Target, a universal stress protein: MFKHLLVPTDGSALSKAAIQLAVKLAAESGAKVTGLHVIPEFRVLAYGTEMIADNEDRVIQAARHHADDYLAVITKAAAQAGVECNTIATNRAHPYDAIINVADEQECDLIVMASHGRSGMRALLLGSETQKVLTHSQIPVLVVRQPA

Starting design, a 68-residue minibinder: NLSEEEKKEKKRKAFKKLLKFLRKYHESGGKVSASEVEKMEKESEDLNVMIVNPKAKAILLAELEESQ

The two are predicted to dock like this:
């Protein structure tokens, strides 16, 4: 049975559904989970916020705080299920690259992830970052889709 | 129309089938047929999941990338 699941999260409802499924699978199989949040680079953060102040440290600390909030979802779910859990917040330009590298570095054997993130289109089967993970992954990926 | 209890039971059964498939997938080293994957996805439809095998996905993913 799979022993170590990687669970990327961006705080979206669909990524939270992926967390719940992954923790439930791990509980039934005796696996551990690693939650991953990829923090965008500062330049991307500045475009994605409506901050008026030119304060790089404030933008980065806000993003770090959000990462902690997002990762707390899997930490809490894992604790409630008696599942061993680790969390990682990493800064990368491309989320798919971080996902592939962390899976390798942590020796994960399954990725459990959402079909799209916060800005996903309902008509698409897979978001662009998820497609890139599937293209580059050397391990199986269990994709959680939005209900029809 | 299904009751909330009936929907919950269908999801529980779908989860058990997913778990059984994942055990088989792992024990075989990923050597499952396309028809076995399709059967699992149909039987676990209430979970809204799909499984992507890294060995079998290349043509599908290339087509999806081109269509975007």
């Amino acid at each position: 049975m799979f022993k170590h699941l990687l669970v990327p999260t961006d705080g979206s409802a669909l990524s939270k559904a992926a967390i719940q499924l992954a923790v439930k699978l791990a509980a039934e199989s005796g696996a551990k989970v690693t939650g991953l949040h990829v923090i965008p680079e500062f330049r991307v953060l500045a475009y994605g916020t409506e901050m008026i102040a030119d304060n790089e440290d404030r933008v980065i600390q806000a993003a770090r705080h959000h990462a902690d909030d997002y990762l707390a979802v899997i930490t809490k779910a894992a604790a409630q299920a008696g599942v061993e859990c680790n969390t990682i917040a990493t800064n990368r330009a491309h989320p798919y690259d971080a996902i592939i590298n962390v899976a390798d570095e942590q020796e994960c054997d399954l990725i459990v992830m959402a079909s799209h993130g916060r800005s996903g289109m309902r008509a698409l089967l897979l978001g662009s970052e998820t497609q890139k993970v599937l293209t580059h992954s050397q391990i199986p990926v269990l994709v959680v889709r939005q209900p029809a | 129309n299904l009751s909330e209890e009936e929907k919950k039971e269908k999801k529980r059964k779908a989860f058990k089938k997913l778990l059984k498939f994942l055990r088989k997938y792992h024990e075989s080293g990923g050597k499952v047929s396309a028809s076995e994957v399709e059967k699992m996805e149909k039987e676990s439809e209430d979970l809204n999941v799909m499984i992507v095998n890294p060995k079998a996905k290349a043509i599908l993913l290339a087509e999806l990338e081109e269509s975007q």

The site had two adjoining parts. The binder's first helix lay across a largely hydrophobic patch around target Phe2, Leu21, Leu25 and Leu142. A short binder strand and the loop before it paired with the backbone of target Val141, Val143 and Arg145, bringing the binder's third helix alongside target Leu134 and Thr135.

All structures and outcomes here were predicted computationally, and none was tested in the laboratory. Each design made substitutions in the baseline, the best binder up to that point.

## Design 1: positions 48, 51 and 67

The substitutions were asparagine 48 to aspartate, isoleucine 51 to proline and serine 67 to glutamate. Asn48 had a backbone hydrogen bond with target Arg145, Ile51 grazed target Val141 and Leu142, and Ser67 had no lasting contact. The design was predicted to bind far more weakly and could not be placed reliably on the target. Proline, which lacks a backbone NH, may have disrupted the strand, although its effect was not isolated.

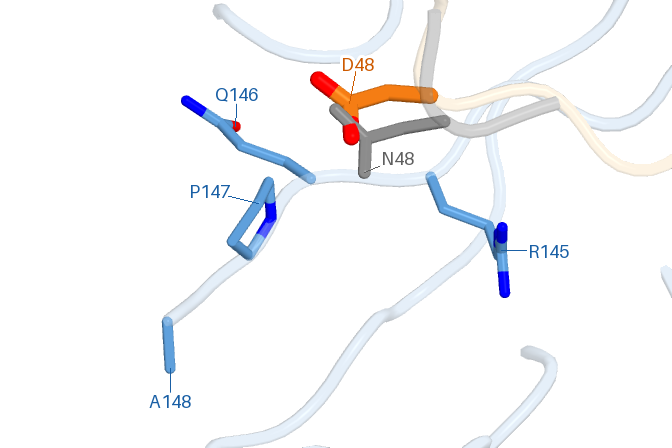
Asparagine 48 to aspartate near target Arg145 and Pro147, with the old side chain gray, the new one orange and target residues blue. Here and below, any dashes link polar atoms that lie close in one sampled model; a bond that most other predictions lack is treated as absent in the text.

## Design 2: position 26

Histidine 26 to arginine replaced a first-helix residue that touched target Met1 and Phe2 and hydrogen-bonded to the Met1 backbone. The substitution was predicted to be neutral and was not kept. Arg26 traded the hydrogen bond for a salt bridge with target Asp109, apparently an even exchange.

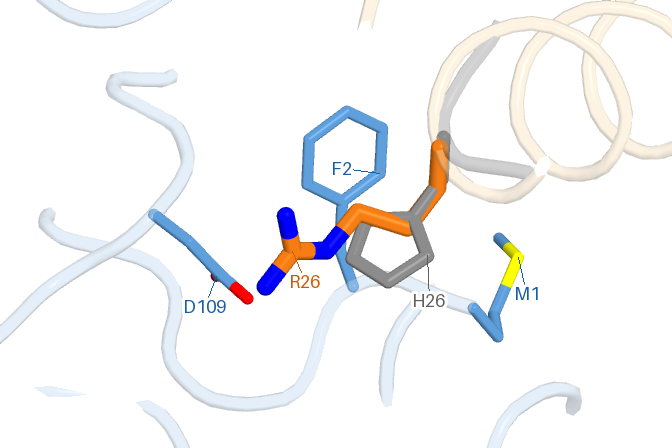
Histidine 26 to arginine beside target Met1, Phe2 and Asp109.

## Design 3: positions 18, 22 and 23

The first helix received leucine 18 to valine, leucine 22 to valine and arginine 23 to leucine. Leu18 had touched target Leu21 and Leu142, Leu22 target Phe2 and Leu25, and Arg23 target Met1. The combination was predicted to be strongly deleterious, and no dependable binding mode emerged. Valine is shorter than leucine and less suited to helices, so both packing and helix stability may have suffered.

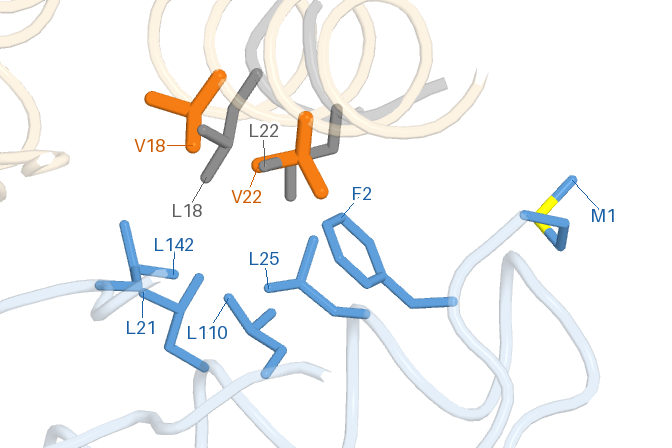
Leucines 18 and 22 to valine near target Phe2, Leu21, Leu25 and Leu142.

## Design 4: positions 15, 25 and 68

This design combined phenylalanine 15 to leucine, tyrosine 25 to glutamate and glutamine 68 to glutamate. In the first helix, Phe15 had rested on target Leu21, Lys24, Leu25 and Glu28, and Tyr25 on target Phe2 and Pro140. The terminal Gln68 made only glancing contact. The modelled interaction got much weaker, leaving the binder's placement uncertain. A charge facing the hydrophobic patch from position 25 was one plausible cause.

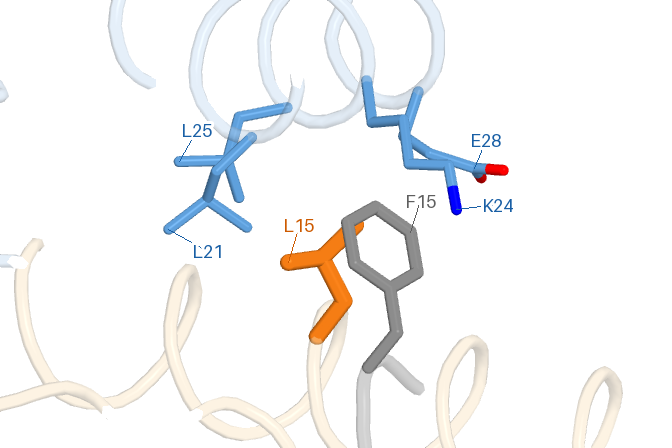
Phenylalanine 15 to leucine by target Leu21, Lys24, Leu25 and Glu28.

## Design 5: positions 25, 31 and 65

Tyrosine 25 to methionine came with lysine 31 to aspartate and glutamate 65 to lysine. Only Tyr25 had consistent partners, target Phe2 and Pro140. The design was predicted to bind more tightly and became the baseline. Met25 retained only the Pro140 contact. Binder Leu22 gained target Leu142 and binder Val52 settled against target Val141, while binder Leu18 lost target Leu21 and Leu142. Flexible methionine may have allowed this repacking, but no single substitution could be credited.

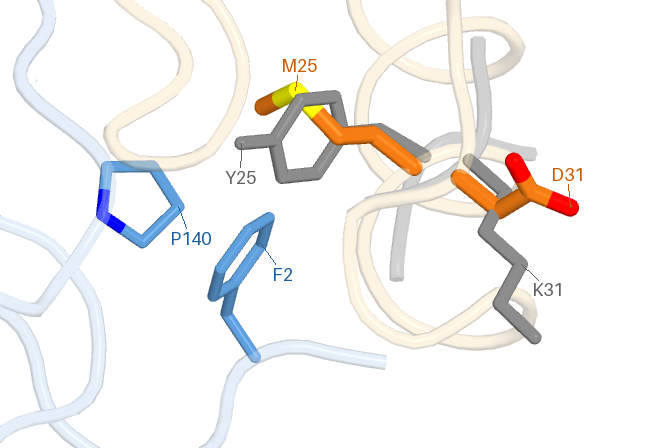
Tyrosine 25 to methionine and lysine 31 to aspartate, with target Phe2 and Pro140.

## Design 6: positions 15, 50 and 61

The substitutions were phenylalanine 15 to isoleucine, methionine 50 to alanine and leucine 61 to methionine. Phe15 had lain along the target helix from Leu21 to Glu28, Met50 in the strand against target Leu126 and Val143, and Leu61 in the third helix against target Leu134 and Thr135. Predicted binding was about the same, so the baseline stayed. The binder moved, losing some contacts and gaining others. Ala50 kept the backbone hydrogen bond to target Val143, which may explain why so small a residue was tolerated.

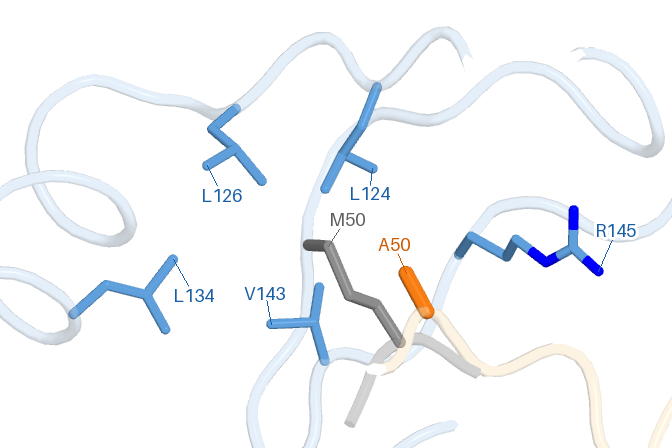
Methionine 50 to alanine near target Leu124, Leu126 and Val143.

## Design 7: positions 48, 52 and 64

This design changed asparagine 48 to tryptophan, valine 52 to tyrosine and leucine 64 to tyrosine. Asn48 had contacted target Arg145 and Pro147, Val52 in the strand target Leu134 and Val141, and Leu64 in the third helix target Leu126. It was expected to be a weaker binder. Trp48 also reached target Ala148, and Tyr52 hydrogen-bonded to the backbone of target Leu134, while binder Lys57 lost its own bond there. A bulky residue at 52 may have competed with that lysine.

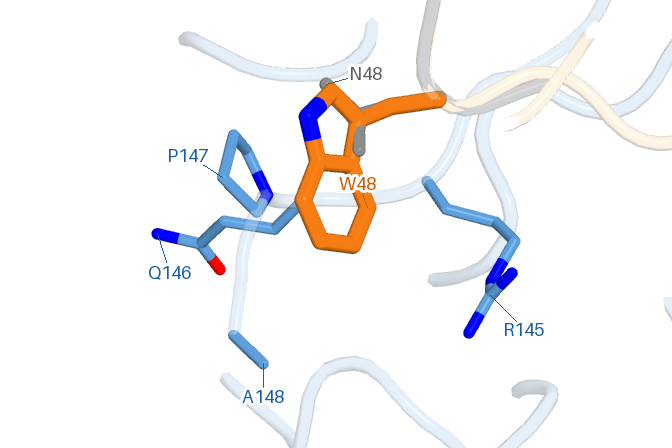
Asparagine 48 to tryptophan alongside target Arg145 through Ala148.

## Design 8: positions 51, 52 and 54

Isoleucine 51 to methionine accompanied valine 52 to tryptophan and proline 54 to valine. Ile51 had touched target Leu142, Val52 target Leu134 and Val141, and Pro54, just past the strand, the target loop from Gln138 to Pro140. The set was predicted to be deleterious. Met51 and Trp52 added contacts, but Val54 only brushed the loop. Losing the proline's fit or crowding position 52 probably outweighed the gains.

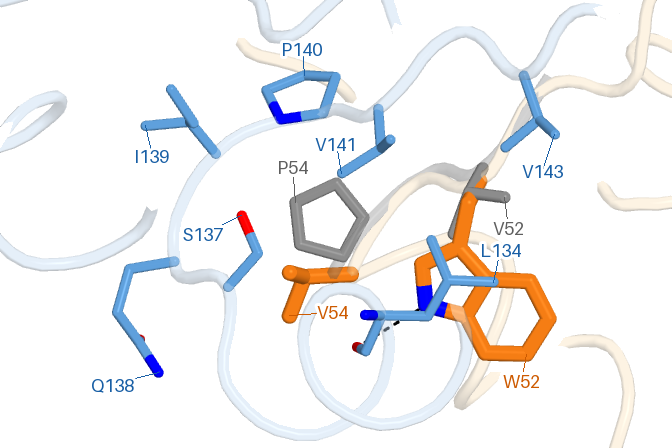
Valine 52 to tryptophan and proline 54 to valine near target Leu134 and Gln138 through Val141.

## Design 9: positions 54, 57 and 64

The substitutions were proline 54 to glutamate, lysine 57 to glutamine and leucine 64 to valine. Pro54 had sat on the target loop and Leu64 on target Leu126, while Lys57 in the third helix hydrogen-bonded to the backbone of target Leu134, Thr135 and Ser137. The modelled interaction got weaker. Glu54 hardly reached the loop, and Gln57 bonded only to Leu134. Neutral glutamine was probably a poorer match for the carbonyls exposed at the end of the target helix, though the other substitutions could also have contributed.

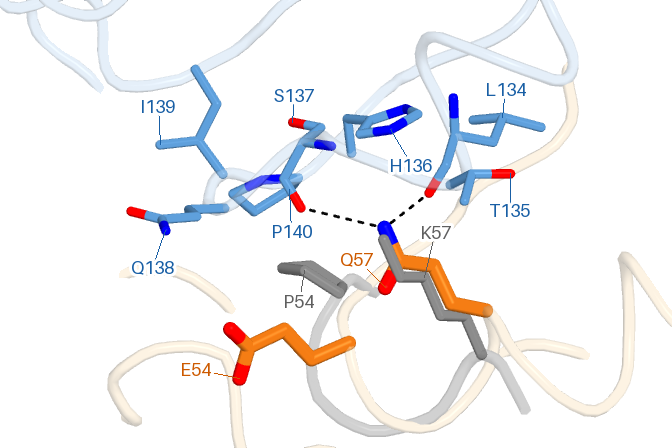
Lysine 57 to glutamine and proline 54 to glutamate beside target Leu134 through Pro140.

## Design 10: position 48

Asparagine 48 to lysine altered the loop residue that contacted target Arg145 and Pro147. It was predicted to be neutral and was not kept. Lys48 touched target Gln146 instead of Pro147 and preserved the Arg145 hydrogen bond, which ran through the backbone.

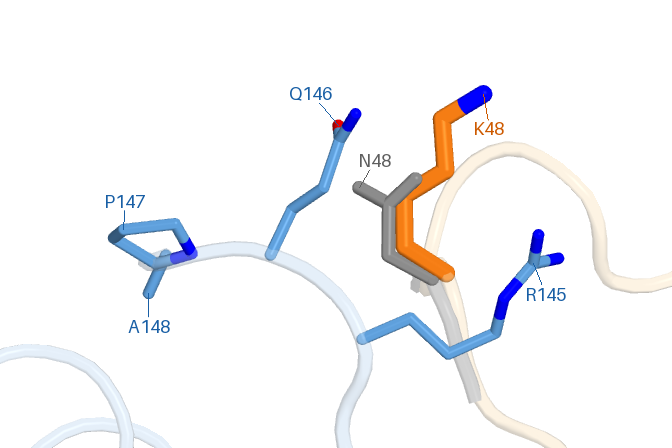
Asparagine 48 to lysine near target Arg145, Gln146 and Pro147.

## Design 11: positions 8, 26 and 64

This design combined lysine 8 to glutamate, histidine 26 to glutamine and leucine 64 to glutamate. Lys8 had no regular partner, His26 touched target Met1 and Phe2, and Leu64 target Leu126. It was predicted to bind more weakly. Gln26 kept its neighbours and added a hydrogen bond, but Glu64 disengaged and binder Leu61 lost target Thr135. Looser contact along the third helix seemed the likeliest cause, though added negative charge may also have mattered.

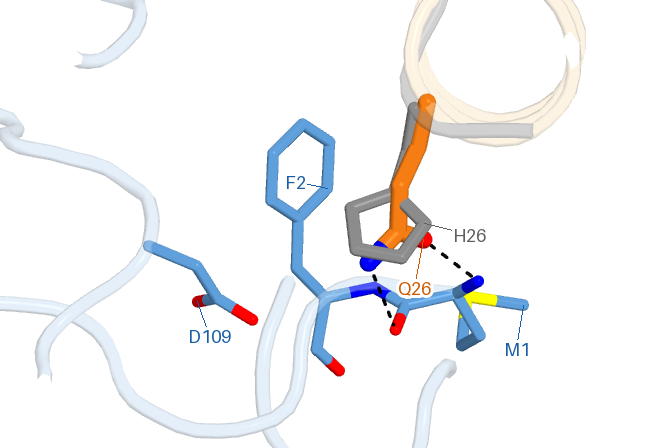
Histidine 26 to glutamine with target Met1, Phe2 and Asp109.

## Design 12: position 22

Leucine 22 to valine shortened a side chain nestled among target Phe2, Leu25 and Leu142. The substitution was predicted to be deleterious. Val22 touched target Phe2 and Pro140 as the binder shifted, and binder His26 lost its hydrogen bond to target Met1. Leucine's reach appeared to help seat the helix, which could partly explain design 3.

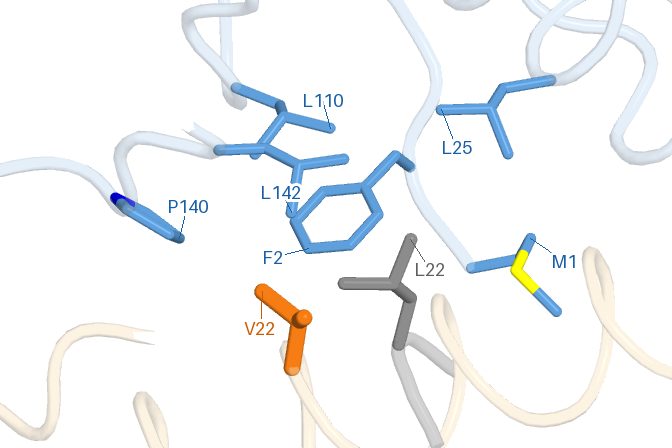
Leucine 22 to valine among target Phe2, Leu25, Pro140 and Leu142.

## Design 13: position 26

Histidine 26 to lysine replaced the ring beside target Met1 and Phe2. The modelled interaction was about as strong, and the baseline stayed. Like arginine, lysine exchanged the hydrogen bond to Met1 for a salt bridge with target Asp109.

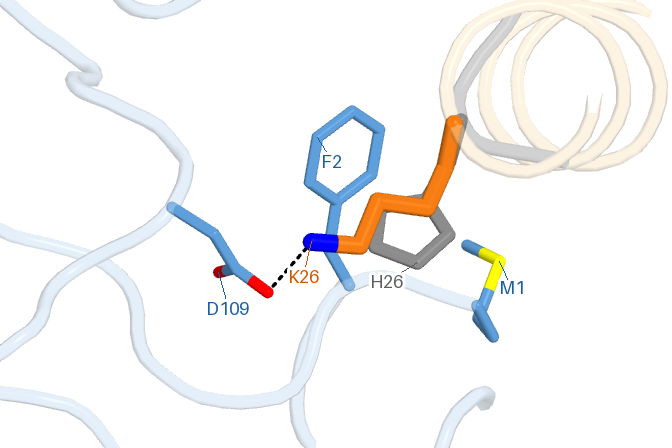
Histidine 26 to lysine next to target Met1, Phe2 and Asp109.

## Design 14: position 15

Phenylalanine 15 to valine removed the ring lying on target Leu21, Lys24, Leu25 and Glu28. The design was expected to be a comparable binder and was not adopted. Val15 kept all but Leu21. The binder repositioned, and new contacts, such as binder Leu19 with target Phe2, may have offset the losses.

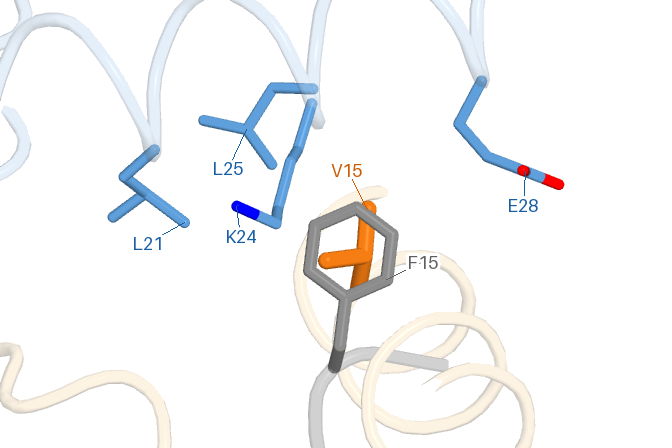
Phenylalanine 15 to valine against target Leu21, Lys24, Leu25 and Glu28.

## Design 15: positions 48, 51 and 64

The substitutions were asparagine 48 to aspartate, isoleucine 51 to alanine and leucine 64 to glutamate. Asn48 had bonded to target Arg145, while Ile51 and Leu64 touched target Leu142 and Leu126, respectively. The design was predicted to bind much more weakly. The binder moved, the Arg145 bond disappeared, and the new residues made little or no contact. Binder Pro54 also lost target Gln138 and Ile139, suggesting that the whole strand region had loosened.

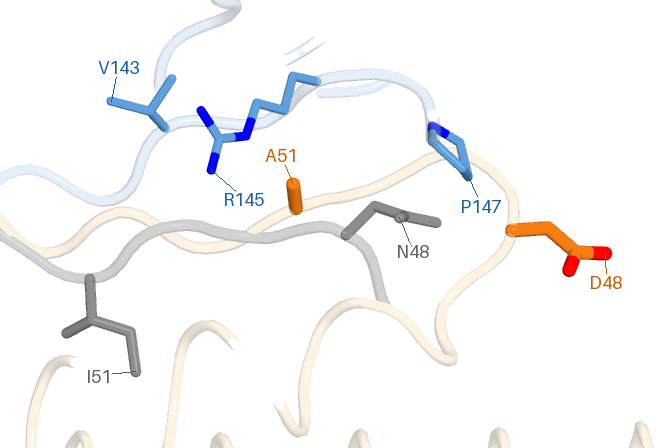
Asparagine 48 to aspartate and isoleucine 51 to alanine near target Val143, Arg145 and Pro147, with the old binder superimposed on the new pose.

## Design 16: positions 26, 38 and 48

Histidine 26 to lysine joined glutamate 38 to arginine and asparagine 48 to lysine. His26 had contacted target Met1 and Phe2, and Asn48 target Arg145 and Pro147; Glu38 in the second helix had no persistent contact. The modelled interaction got stronger, and this became the baseline. Lys26 paired with target Asp109, Lys48 touched target Gln146, and binder Leu18 regained target Leu21 and Leu142, although other packing was lost. Each lysine had been predicted to be neutral alone, pointing to Arg38 or the combination. Arg38 did not engage the target, so the contacts left the gain unexplained.

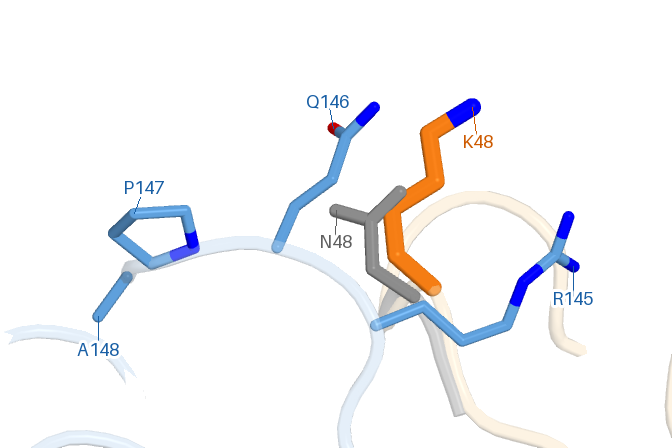
Asparagine 48 to lysine beside target Arg145 through Ala148.

## Design 17: position 57

Lysine 57 to arginine changed the residue bonded to the backbone of target Leu134, Thr135 and Ser137. It was predicted to be neutral, and lysine stayed. Arg57 kept the bonds to Thr135 and Ser137, suggesting that either positive side chain suited this helix end.

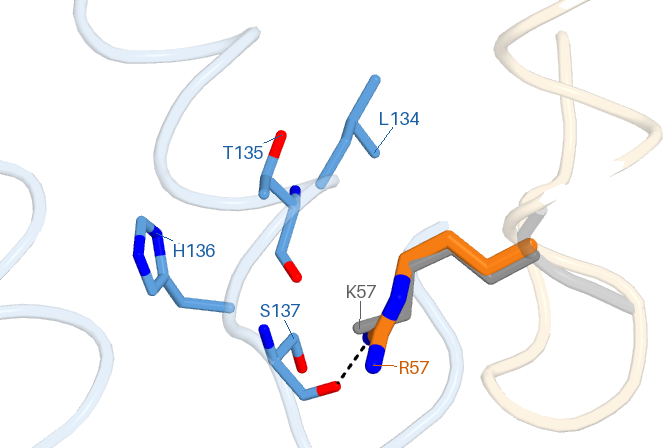
Lysine 57 to arginine at target Leu134 through Ser137.

## Design 18: position 51

Isoleucine 51 to phenylalanine enlarged a strand residue that touched target Leu142. The substitution was predicted to be beneficial and was kept. Phe51 spread across target Pro140, Val141 and Leu142, and binder Leu64 gained target Leu125. The ring probably covered hydrophobic surface that isoleucine had left open.

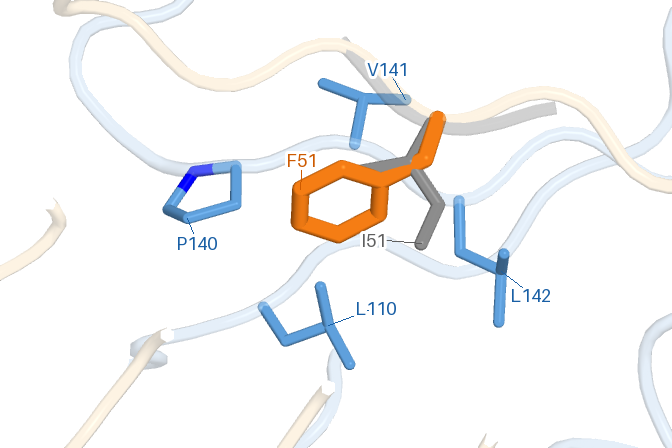
Isoleucine 51 to phenylalanine near target Leu110, Pro140, Val141 and Leu142.

## The final design

Design 18 was the best overall and was predicted to bind far more tightly than the start. It carried Met25, Asp31 and Lys65 from design 5, Lys26, Arg38 and Lys48 from design 16, and Phe51.

Final sequence: NLSEEEKKEKKRKAFKKLLKFLRKMKESGGDVSASEVRKMEKESEDLKVMFVNPKAKAILLAELKESQ

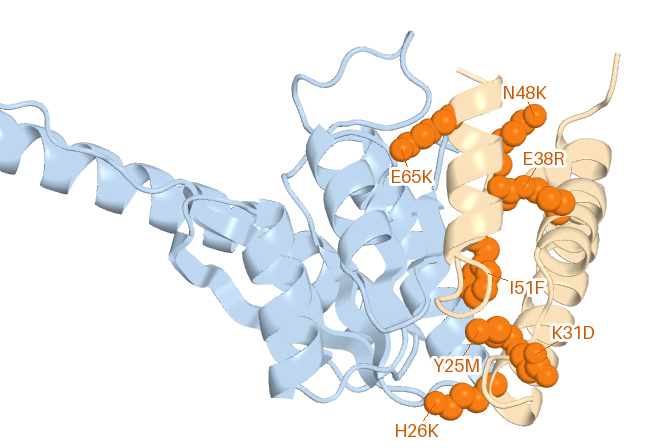
The final complex, with the target pale blue, the binder pale orange and side chains that differ from the start as orange spheres.

## What the target wants

The predictions favored a binder strand paired with the backbone of target Val141, Val143 and Arg145 and supported by hydrophobic side chains. Phenylalanine at binder position 51 was the only substitution predicted to help on its own. In the first helix, leucine was favored over valine at 22, and methionine or tyrosine fitted at 25. Position 15 accepted smaller hydrophobic residues, and 26 accepted histidine, lysine or arginine, the latter two reaching target Asp109.

Evidence drawn mostly from combined substitutions also favored asparagine or lysine at binder position 48, compact valine at 52, proline at 54, a positive hydrogen-bond donor at 57 and leucine at 64. The predictions disfavored designs with acidic residues at 25, 48, 54 or 64, proline or alanine at 51, or a large aromatic at 52, even when that aromatic added a hydrogen bond.